A flat binding site that mixes greasy and charged patches sets a binder two tasks at once: cover the nonpolar surface, and give each charge a partner it can accept. The target here, a hydrogenase expression/formation protein from Gammaproteobacteria, presents such a site. Its nonpolar side chains include Leu4, Val51, Ile52, Trp58 and Trp107. Among them sit basic Arg7, Arg105 and Arg132, and acidic Asp48, Glu55 and Asp106. The structures and the binding outcomes described here all come from computation; none has been measured.

Target sequence: MSALIDRLTTEQGYPVAKLDTIDDLVAANDFLVLFFTNDPARCPESNDVAVILPELQWAFQNRFQVAVVDRESEQALKKRYPFNQWPALVVLQRGIPLEVISRVRDWAEYRAILEPLLVAGSQSEQPISNTRLS

The starting binder is a small helical protein of 68 residues.

Starting design: SKDELEEELLEIVKALIRKNNLSPSEFVDFWKIASRFVEKVEDINSEELEKKIEEMFKEFLKAREKLQ

Two of its helices meet the target. On helix 1, Glu7 and Glu11 form salt bridges with target Arg7, Glu6 hydrogen-bonds to Asn47, and Leu10 rests against Leu4 and Val51. On helix 2, Pro24, Ser25 and Val28 lie along Trp107, Phe27 touches Val51 and Glu55, and Trp31, Ser35 and Arg36 gather around Asp48. Lys32 pairs with Asp106. Each candidate below alters one or two binder residues of the best design so far.

The first candidate combines p.Ser25Trp and p.Asp29Met, both on helix 2. Ser25 makes a small contact with target Trp107, while Asp29 sits near Asp106, a like charge. Once the double variant is adopted, the binder is predicted to bind the target more loosely, so the starting design stands. Trp25 still touches Trp107, but Met29 finds no lasting partner, and Pro24 loses Trp58 and Ala59 as the pose shifts. The bulk of tryptophan may be what displaces its neighbor, though the two mutations cannot be judged separately.

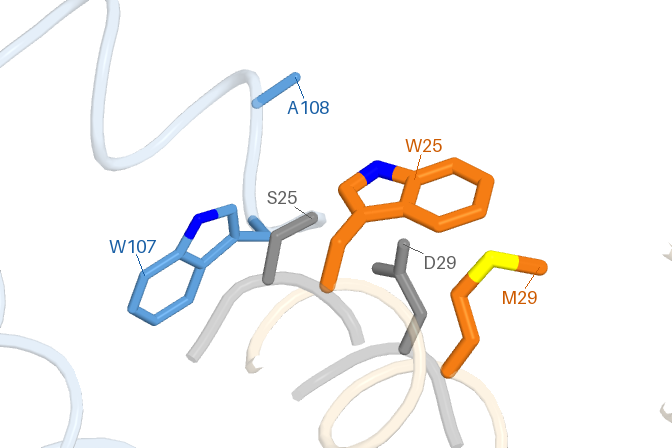
Close-up of p.Ser25Trp and p.Asp29Met on the binder, old side chains gray and new ones orange, with Trp107 and Ala108 of the target in blue. The close-ups each come from a single predicted structure, whose polar contacts are dashed; the description keeps to bonds found in a majority of the models.

The next candidate carries p.Lys32Arg. Lys32, on helix 2, forms a salt bridge with target Asp106 and lies against Val104. With p.Lys32Arg, predicted binding weakens sharply, and the mutation is dropped. Arg32 keeps the positive charge and the Val104 contact but pairs with Asp48 instead of Asp106. Elsewhere, binder Glu7 loses its salt bridge with target Arg7. The larger arginine probably does not fit the space that lysine occupies.

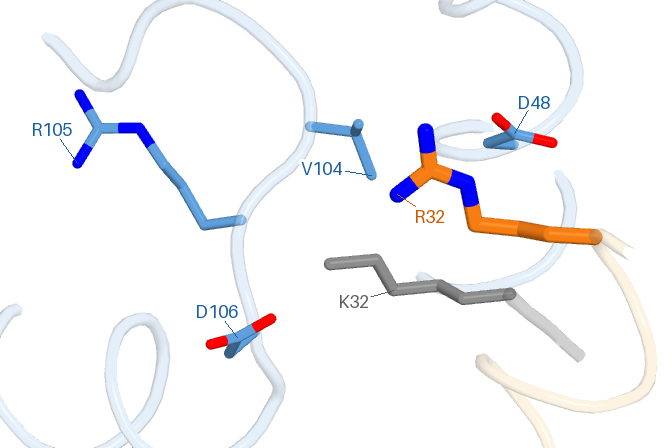
Close-up of p.Lys32Arg on the binder, with Asp48, Val104, Arg105 and Asp106 of the target.

Farther along helix 2, p.Glu39Asp shortens an acidic side chain that lies near target Asp48, a like charge. Carrying p.Glu39Asp, the binder is predicted to be impaired in binding relative to the best design so far, which remains the starting design. Asp39 has no steady contact with the target. Relief from a nearby like charge might have been expected to help, and the contacts do not explain why it does not.

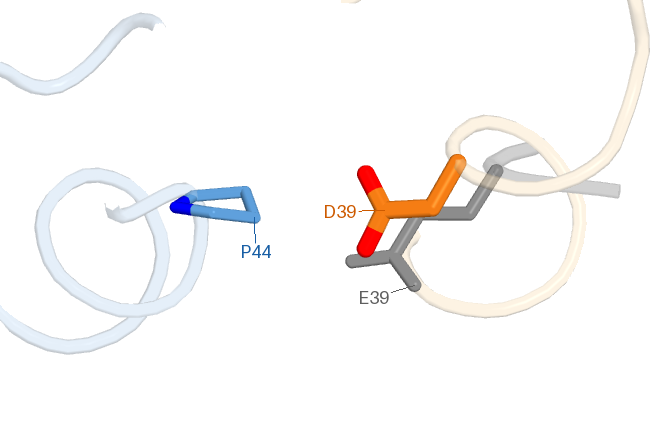
Close-up of p.Glu39Asp on the binder, with Pro44 of the target.

Position 25 returns with p.Ser25Glu, this time by itself. The serine it replaces touches only Trp107. For the p.Ser25Glu variant, predicted binding to the target probably improves, and the mutation is carried forward. Glu25 also lies against Trp107, and in the shifted pose the side chain of Lys32 gains a hydrogen bond to the backbone of Arg105. There are losses too: Pro24 leaves Trp58 and Ala59, and Lys32 leaves Val104. The contacts alone do not account for the gain.

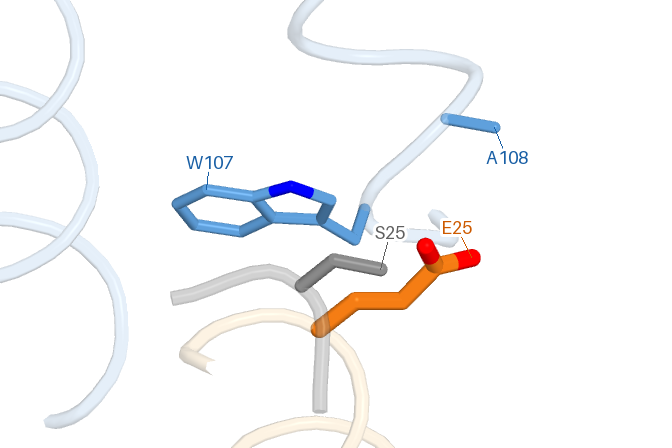
Close-up of p.Ser25Glu on the binder, with Trp107 and Ala108 of the target.

One helical turn on, p.Val28Thr exchanges a nonpolar side chain for a polar one of similar size. Val28 nestles against target Ile52 and Trp107. The binder with p.Val28Thr is predicted to underperform the best design so far, and valine stays. Thr28 touches the same two residues, so the loss is not one of reach. More likely, a hydroxyl group is poorly suited to these nonpolar surroundings.

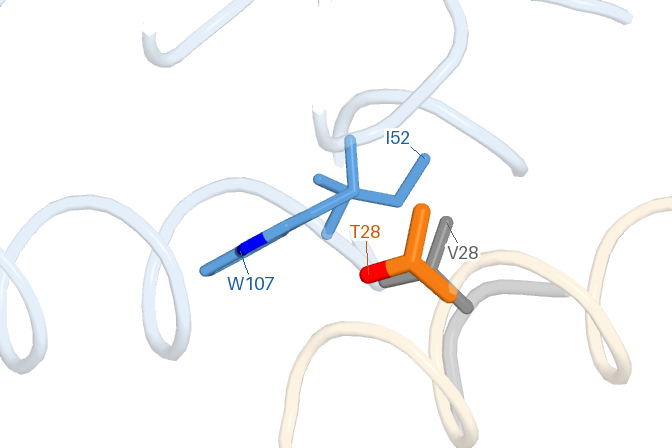
Close-up of p.Val28Thr on the binder, with Ile52 and Trp107 of the target.

Another candidate pairs p.Glu25Leu with p.Ser35Gln. Glu25 lies against target Trp107, and Ser35 hydrogen-bonds to Asp48. Taken together, the two mutations may well make the binder hold the target far less tightly than the best design so far, according to the prediction, and neither is kept. The model gives no dependable placement for the variant, so no new contacts can be read. The pair removes a charge at one position and enlarges a small side chain at the other; which matters more is unknown.

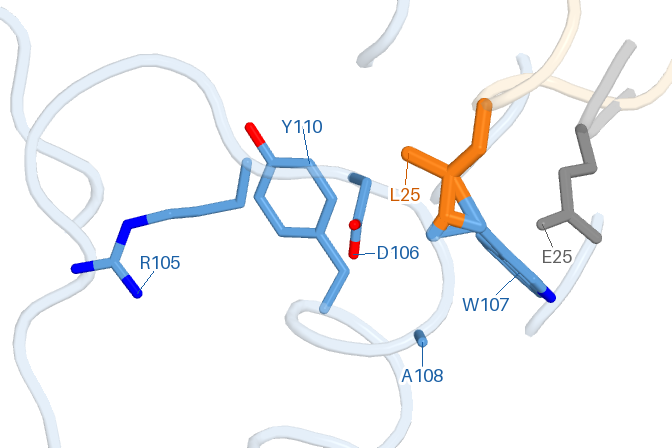
Close-up of p.Glu25Leu on the binder, with Arg105, Asp106, Trp107, Ala108 and Tyr110 of the target.

On helix 1, p.Leu10Trp puts a large aromatic ring where Leu10 meets target Val51. Once the p.Leu10Trp variant is adopted, the binder is predicted to bind the target much more loosely, and leucine is retained. No trustworthy pose emerges for Trp10. Both residues are nonpolar, so size is the likelier problem: the space between helix 1 and the target may be too shallow for an indole.

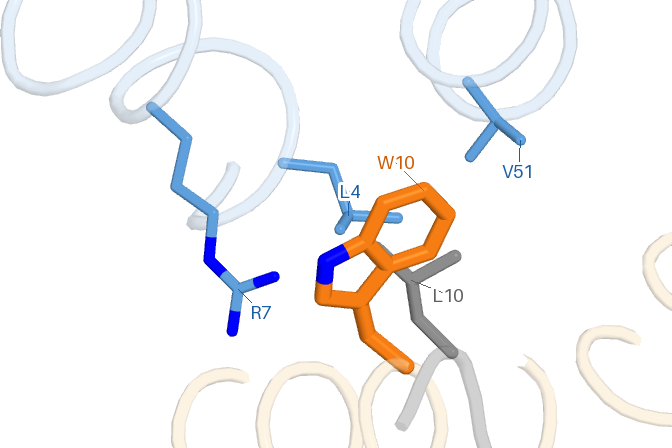
Close-up of p.Leu10Trp on the binder, with Leu4, Arg7 and Val51 of the target.

The following candidate alters both helices, with p.Glu11Asn and p.Lys32Asp. Glu11 forms a salt bridge with target Arg7. Lys32 forms one with Asp106, and its side chain also hydrogen-bonds to the backbone of Arg105. With p.Glu11Asn and p.Lys32Asp, predicted binding weakens greatly, and the best design so far is unchanged. Asn11 keeps a hydrogen bond to Arg7 but not the ionic pair, while Asp32 makes no steady contact. A negative charge near Asp106 is plausibly unfavorable, yet the two effects remain entangled.

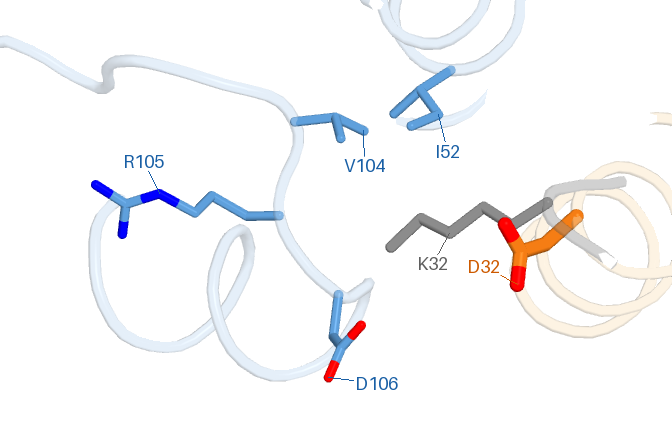
Close-up of p.Lys32Asp on the binder, with Ile52, Val104, Arg105 and Asp106 of the target.

Next, p.Lys32Gln alone replaces the charged side chain with a neutral polar one. The lysine still holds Asp106 and the backbone of Arg105. Carrying p.Lys32Gln, the binder is predicted to be severely impaired in binding relative to the best design so far, so Lys32 stays. Gln32 makes only marginal contact with Ile52, Val104 and Arg105. It probably gives up the ionic pair and, being polar, gains little from its nonpolar neighbors.

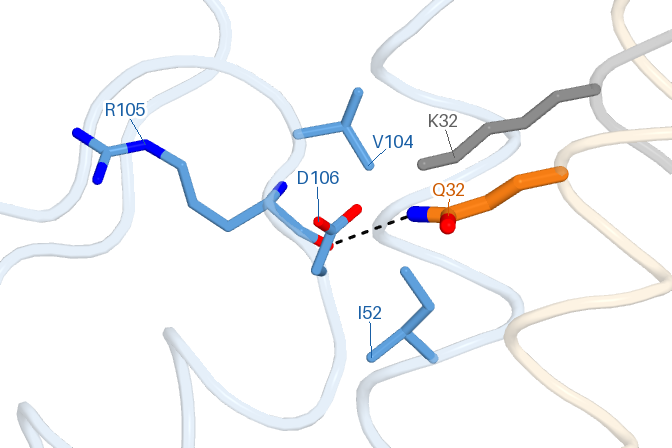
Close-up of p.Lys32Gln on the binder, with Ile52, Val104, Arg105 and Asp106 of the target.

A further candidate, p.Glu25Arg, reverses the charge of the side chain that lies against target Trp107. For the p.Glu25Arg variant, predicted binding to the target probably deteriorates, and by a wide margin; glutamate is kept. The model cannot place the variant with confidence, so its contacts offer no explanation. The result at least suggests that length alone does not make a side chain suitable here, since arginine is longer than glutamate.

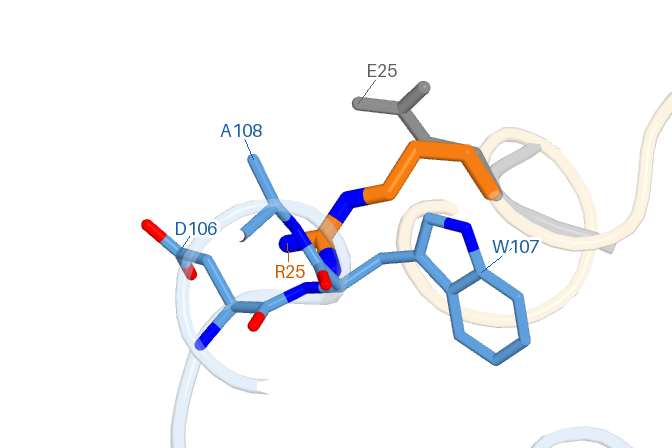
Close-up of p.Glu25Arg on the binder, laid onto the earlier design's pose, with Asp106, Trp107 and Ala108 of the target.

At position 28, p.Val28Leu adds one carbon to the side chain that touches target Ile52 and Trp107. The binder with p.Val28Leu is predicted to outbind the best design so far, and it takes that place. Leu28 keeps Ile52 but exchanges Trp107 for Asp106. Around it, Phe27 reaches Ile52, Lys32 regains Val104, and Glu39 touches Pro44. The larger nonpolar side chain may simply cover more of the surface.

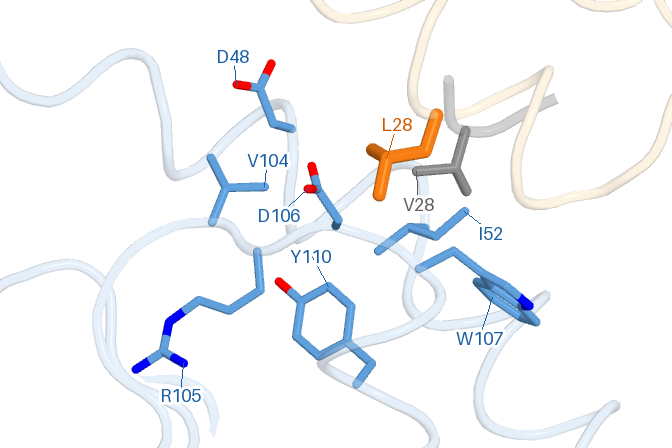
Close-up of p.Val28Leu on the binder, with Asp48, Ile52, Val104, Arg105, Asp106, Trp107 and Tyr110 of the target.

Then comes p.Trp31Arg, in the middle of helix 2. Trp31 spans target Leu4, Asp48 and Val51 and also hydrogen-bonds to Asp48. Taken alone, the p.Trp31Arg variant may well bind the target far less tightly than the best design so far, the model predicts, and tryptophan stays. No reliable pose is found. Arginine could in principle pair with Asp48, but it lacks the broad aromatic face that covers Leu4 and Val51, which probably counts for more.

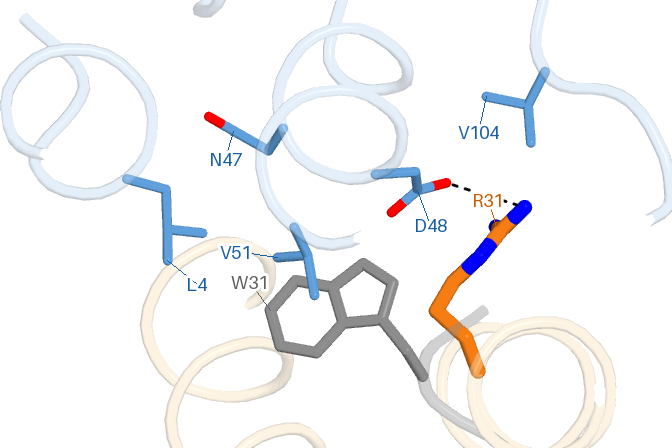
Close-up of p.Trp31Arg on the binder, with Leu4, Asn47, Asp48, Val51 and Val104 of the target.

Helix 1 is revisited with p.Leu10Asp, which places an acid where leucine covers target Leu4 and Val51. Once the p.Leu10Asp variant is adopted, the binder is predicted to bind the target more loosely, and Leu10 is retained. Asp10 does form a salt bridge with target Arg7, but Glu11 loses its own, and the contact with Val51 disappears. One ionic pair replaces another while nonpolar cover is lost, a likely reason for the decline.

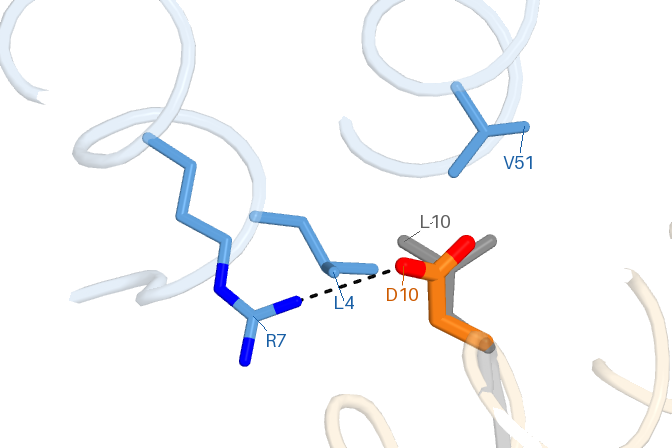
Close-up of p.Leu10Asp on the binder, with Leu4, Arg7 and Val51 of the target.

With p.Leu28Arg, the side chain resting on target Ile52 and Asp106 becomes long and positively charged. With p.Leu28Arg, predicted binding weakens severely, and the mutation is discarded. The variant has no pose worth trusting. An acidic neighbor such as Asp106 might seem to welcome arginine, but burying a charge beside Ile52 is probably costly.

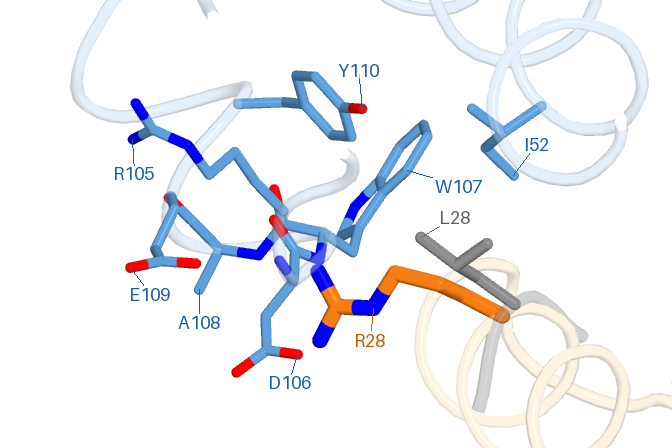
Close-up of p.Leu28Arg on the binder, laid onto the earlier design's pose, with Ile52, Arg105, Asp106, Trp107, Ala108, Glu109 and Tyr110 of the target.

Another double candidate joins p.Pro24Arg to p.Leu28Val. Pro24, at the start of helix 2, touches target Trp107; Leu28 touches Ile52 and Asp106. Carrying both mutations, the binder is predicted to be badly impaired in binding relative to the best design so far, and neither is adopted. Arg24 gains a salt bridge with Glu55 and contacts with Trp58 and Trp107, while Val28 returns to Ile52 and Trp107. Leu10 and Phe27, however, each lose a nonpolar contact. Valine at 28 was only plainly, not greatly, behind leucine earlier, so Arg24 probably contributes to the loss despite its new partners.

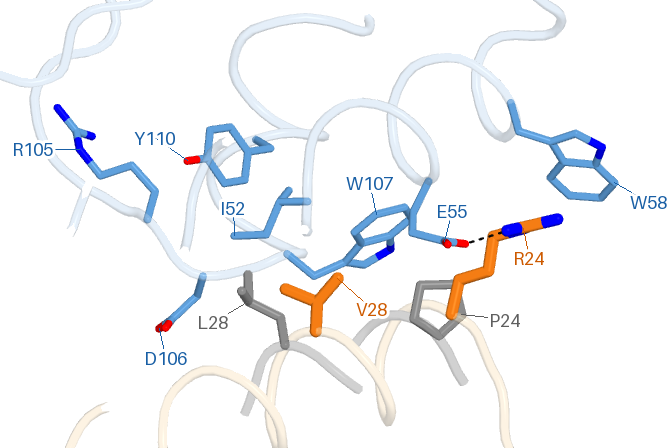
Close-up of p.Pro24Arg and p.Leu28Val on the binder, with Ile52, Glu55, Trp58, Arg105, Asp106, Trp107 and Tyr110 of the target.

Near the far end of the contact surface, p.Arg36Glu reverses the charge of a side chain that forms a salt bridge with target Asp48. For the p.Arg36Glu variant, predicted binding to the target probably deteriorates by a large step, and arginine stays. The model offers no confident arrangement. The simplest reading is that an attraction to Asp48 becomes a repulsion.

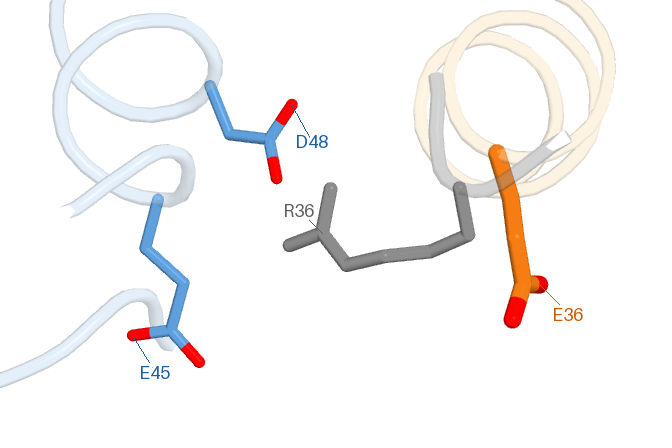
Close-up of p.Arg36Glu on the binder, with Glu45 and Asp48 of the target.

The next candidate pairs p.Leu28Val with p.Lys32Leu. Leu28 touches target Ile52 and Asp106. Lys32 touches Val104, pairs with Asp106 and hydrogen-bonds to the backbone of Arg105. The binder with both mutations is predicted to outbind the best design so far, and both are carried forward. Val28 again meets Ile52 and Trp107, while Leu32 lies against Asp48 and Asp106. On the binder's first helix, Ile17 reaches Leu133, and the side chain of Arg18 hydrogen-bonds to that residue's backbone; the backbone of Leu22 hydrogen-bonds to Arg132. An earlier best design had Val28 with Lys32 and was predicted to be weaker than this one, so with valine at 28, leucine at 32 appears to be the gain. A nonpolar side chain may suit this partly nonpolar spot better than a charged one.

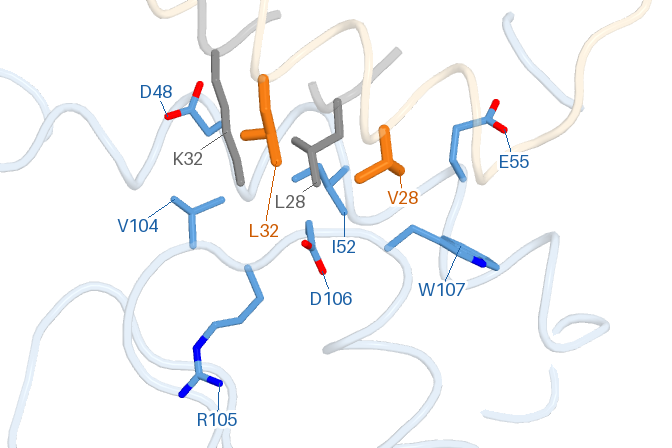
Close-up of p.Leu28Val and p.Lys32Leu on the binder, with Asp48, Ile52, Glu55, Val104, Arg105, Asp106 and Trp107 of the target.

One more candidate combines p.Glu25Gln and p.Phe27Pro. Glu25 lies against target Trp107, and Phe27 covers Val51, Glu55 and Leu133. Taken together, these mutations may well leave the binder holding the target far less tightly than the best design so far, by prediction, and both are rejected. Gln25 still touches Trp107, but Pro27 keeps only Glu55. Proline removes the aromatic ring and tends to disrupt a helix, so it is the likelier cause, although glutamine's share is not isolated.

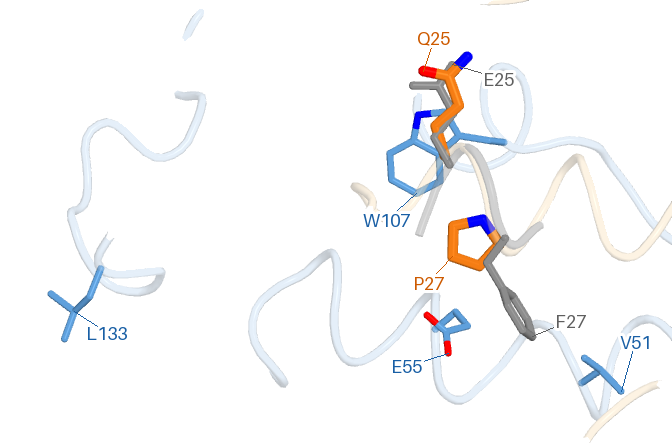
Close-up of p.Glu25Gln and p.Phe27Pro on the binder, with Val51, Glu55, Trp107 and Leu133 of the target.

The overall best is therefore the design with Glu25, Val28 and Leu32. It differs from the starting binder only by p.Ser25Glu and p.Lys32Leu, and its predicted binding is far better.

Final design: SKDELEEELLEIVKALIRKNNLSPEEFVDFWLIASRFVEKVEDINSEELEKKIEEMFKEFLKAREKLQ

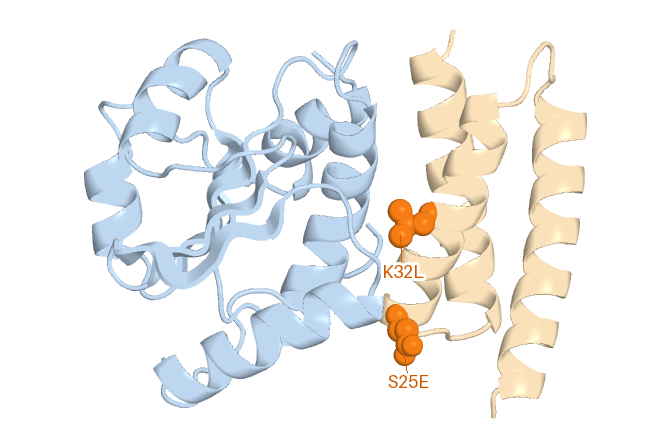
The whole final complex, with the target in pale blue, the binder in pale orange, and the side chains that differ from the starting design as orange spheres.

What the predictions favor on this target is a nonpolar core framed by well-matched charges. In the core, position 10 calls for a mid-sized nonpolar side chain: leucine is preferred to both bulky tryptophan and charged aspartate. Position 28 likewise favors valine or leucine over threonine or arginine; leucine is ahead when Lys32 is present, but the two have not been compared beside Leu32. Trp31 supplies a broad aromatic surface over Leu4 and Val51 that arginine does not replace. Phe27 appears to do similar work, and proline there is best avoided, though that evidence comes from a double mutation.

Around the core, charge needs to match its partner. Arg36 belongs opposite Asp48, where glutamate is strongly disfavored. Glu7 and Glu11 answer target Arg7, although the only mutation tested at either, p.Glu11Asn, came with another. At position 25, glutamate is favored over serine and arginine for reasons the contacts do not reveal; tryptophan, leucine and glutamine also fared poorly, but always alongside a second mutation. Pro24 seems better left alone, with the same reservation.

Position 32 carries the broadest lesson. Lysine forms a salt bridge there, and arginine, glutamine and, in a double mutation, aspartate are all predicted to be worse. Yet leucine, which forms no salt bridge, appears better still. A visible ionic pair is thus no proof that a charged residue is the best choice, and where nonpolar surface lies close by, a nonpolar side chain deserves a trial.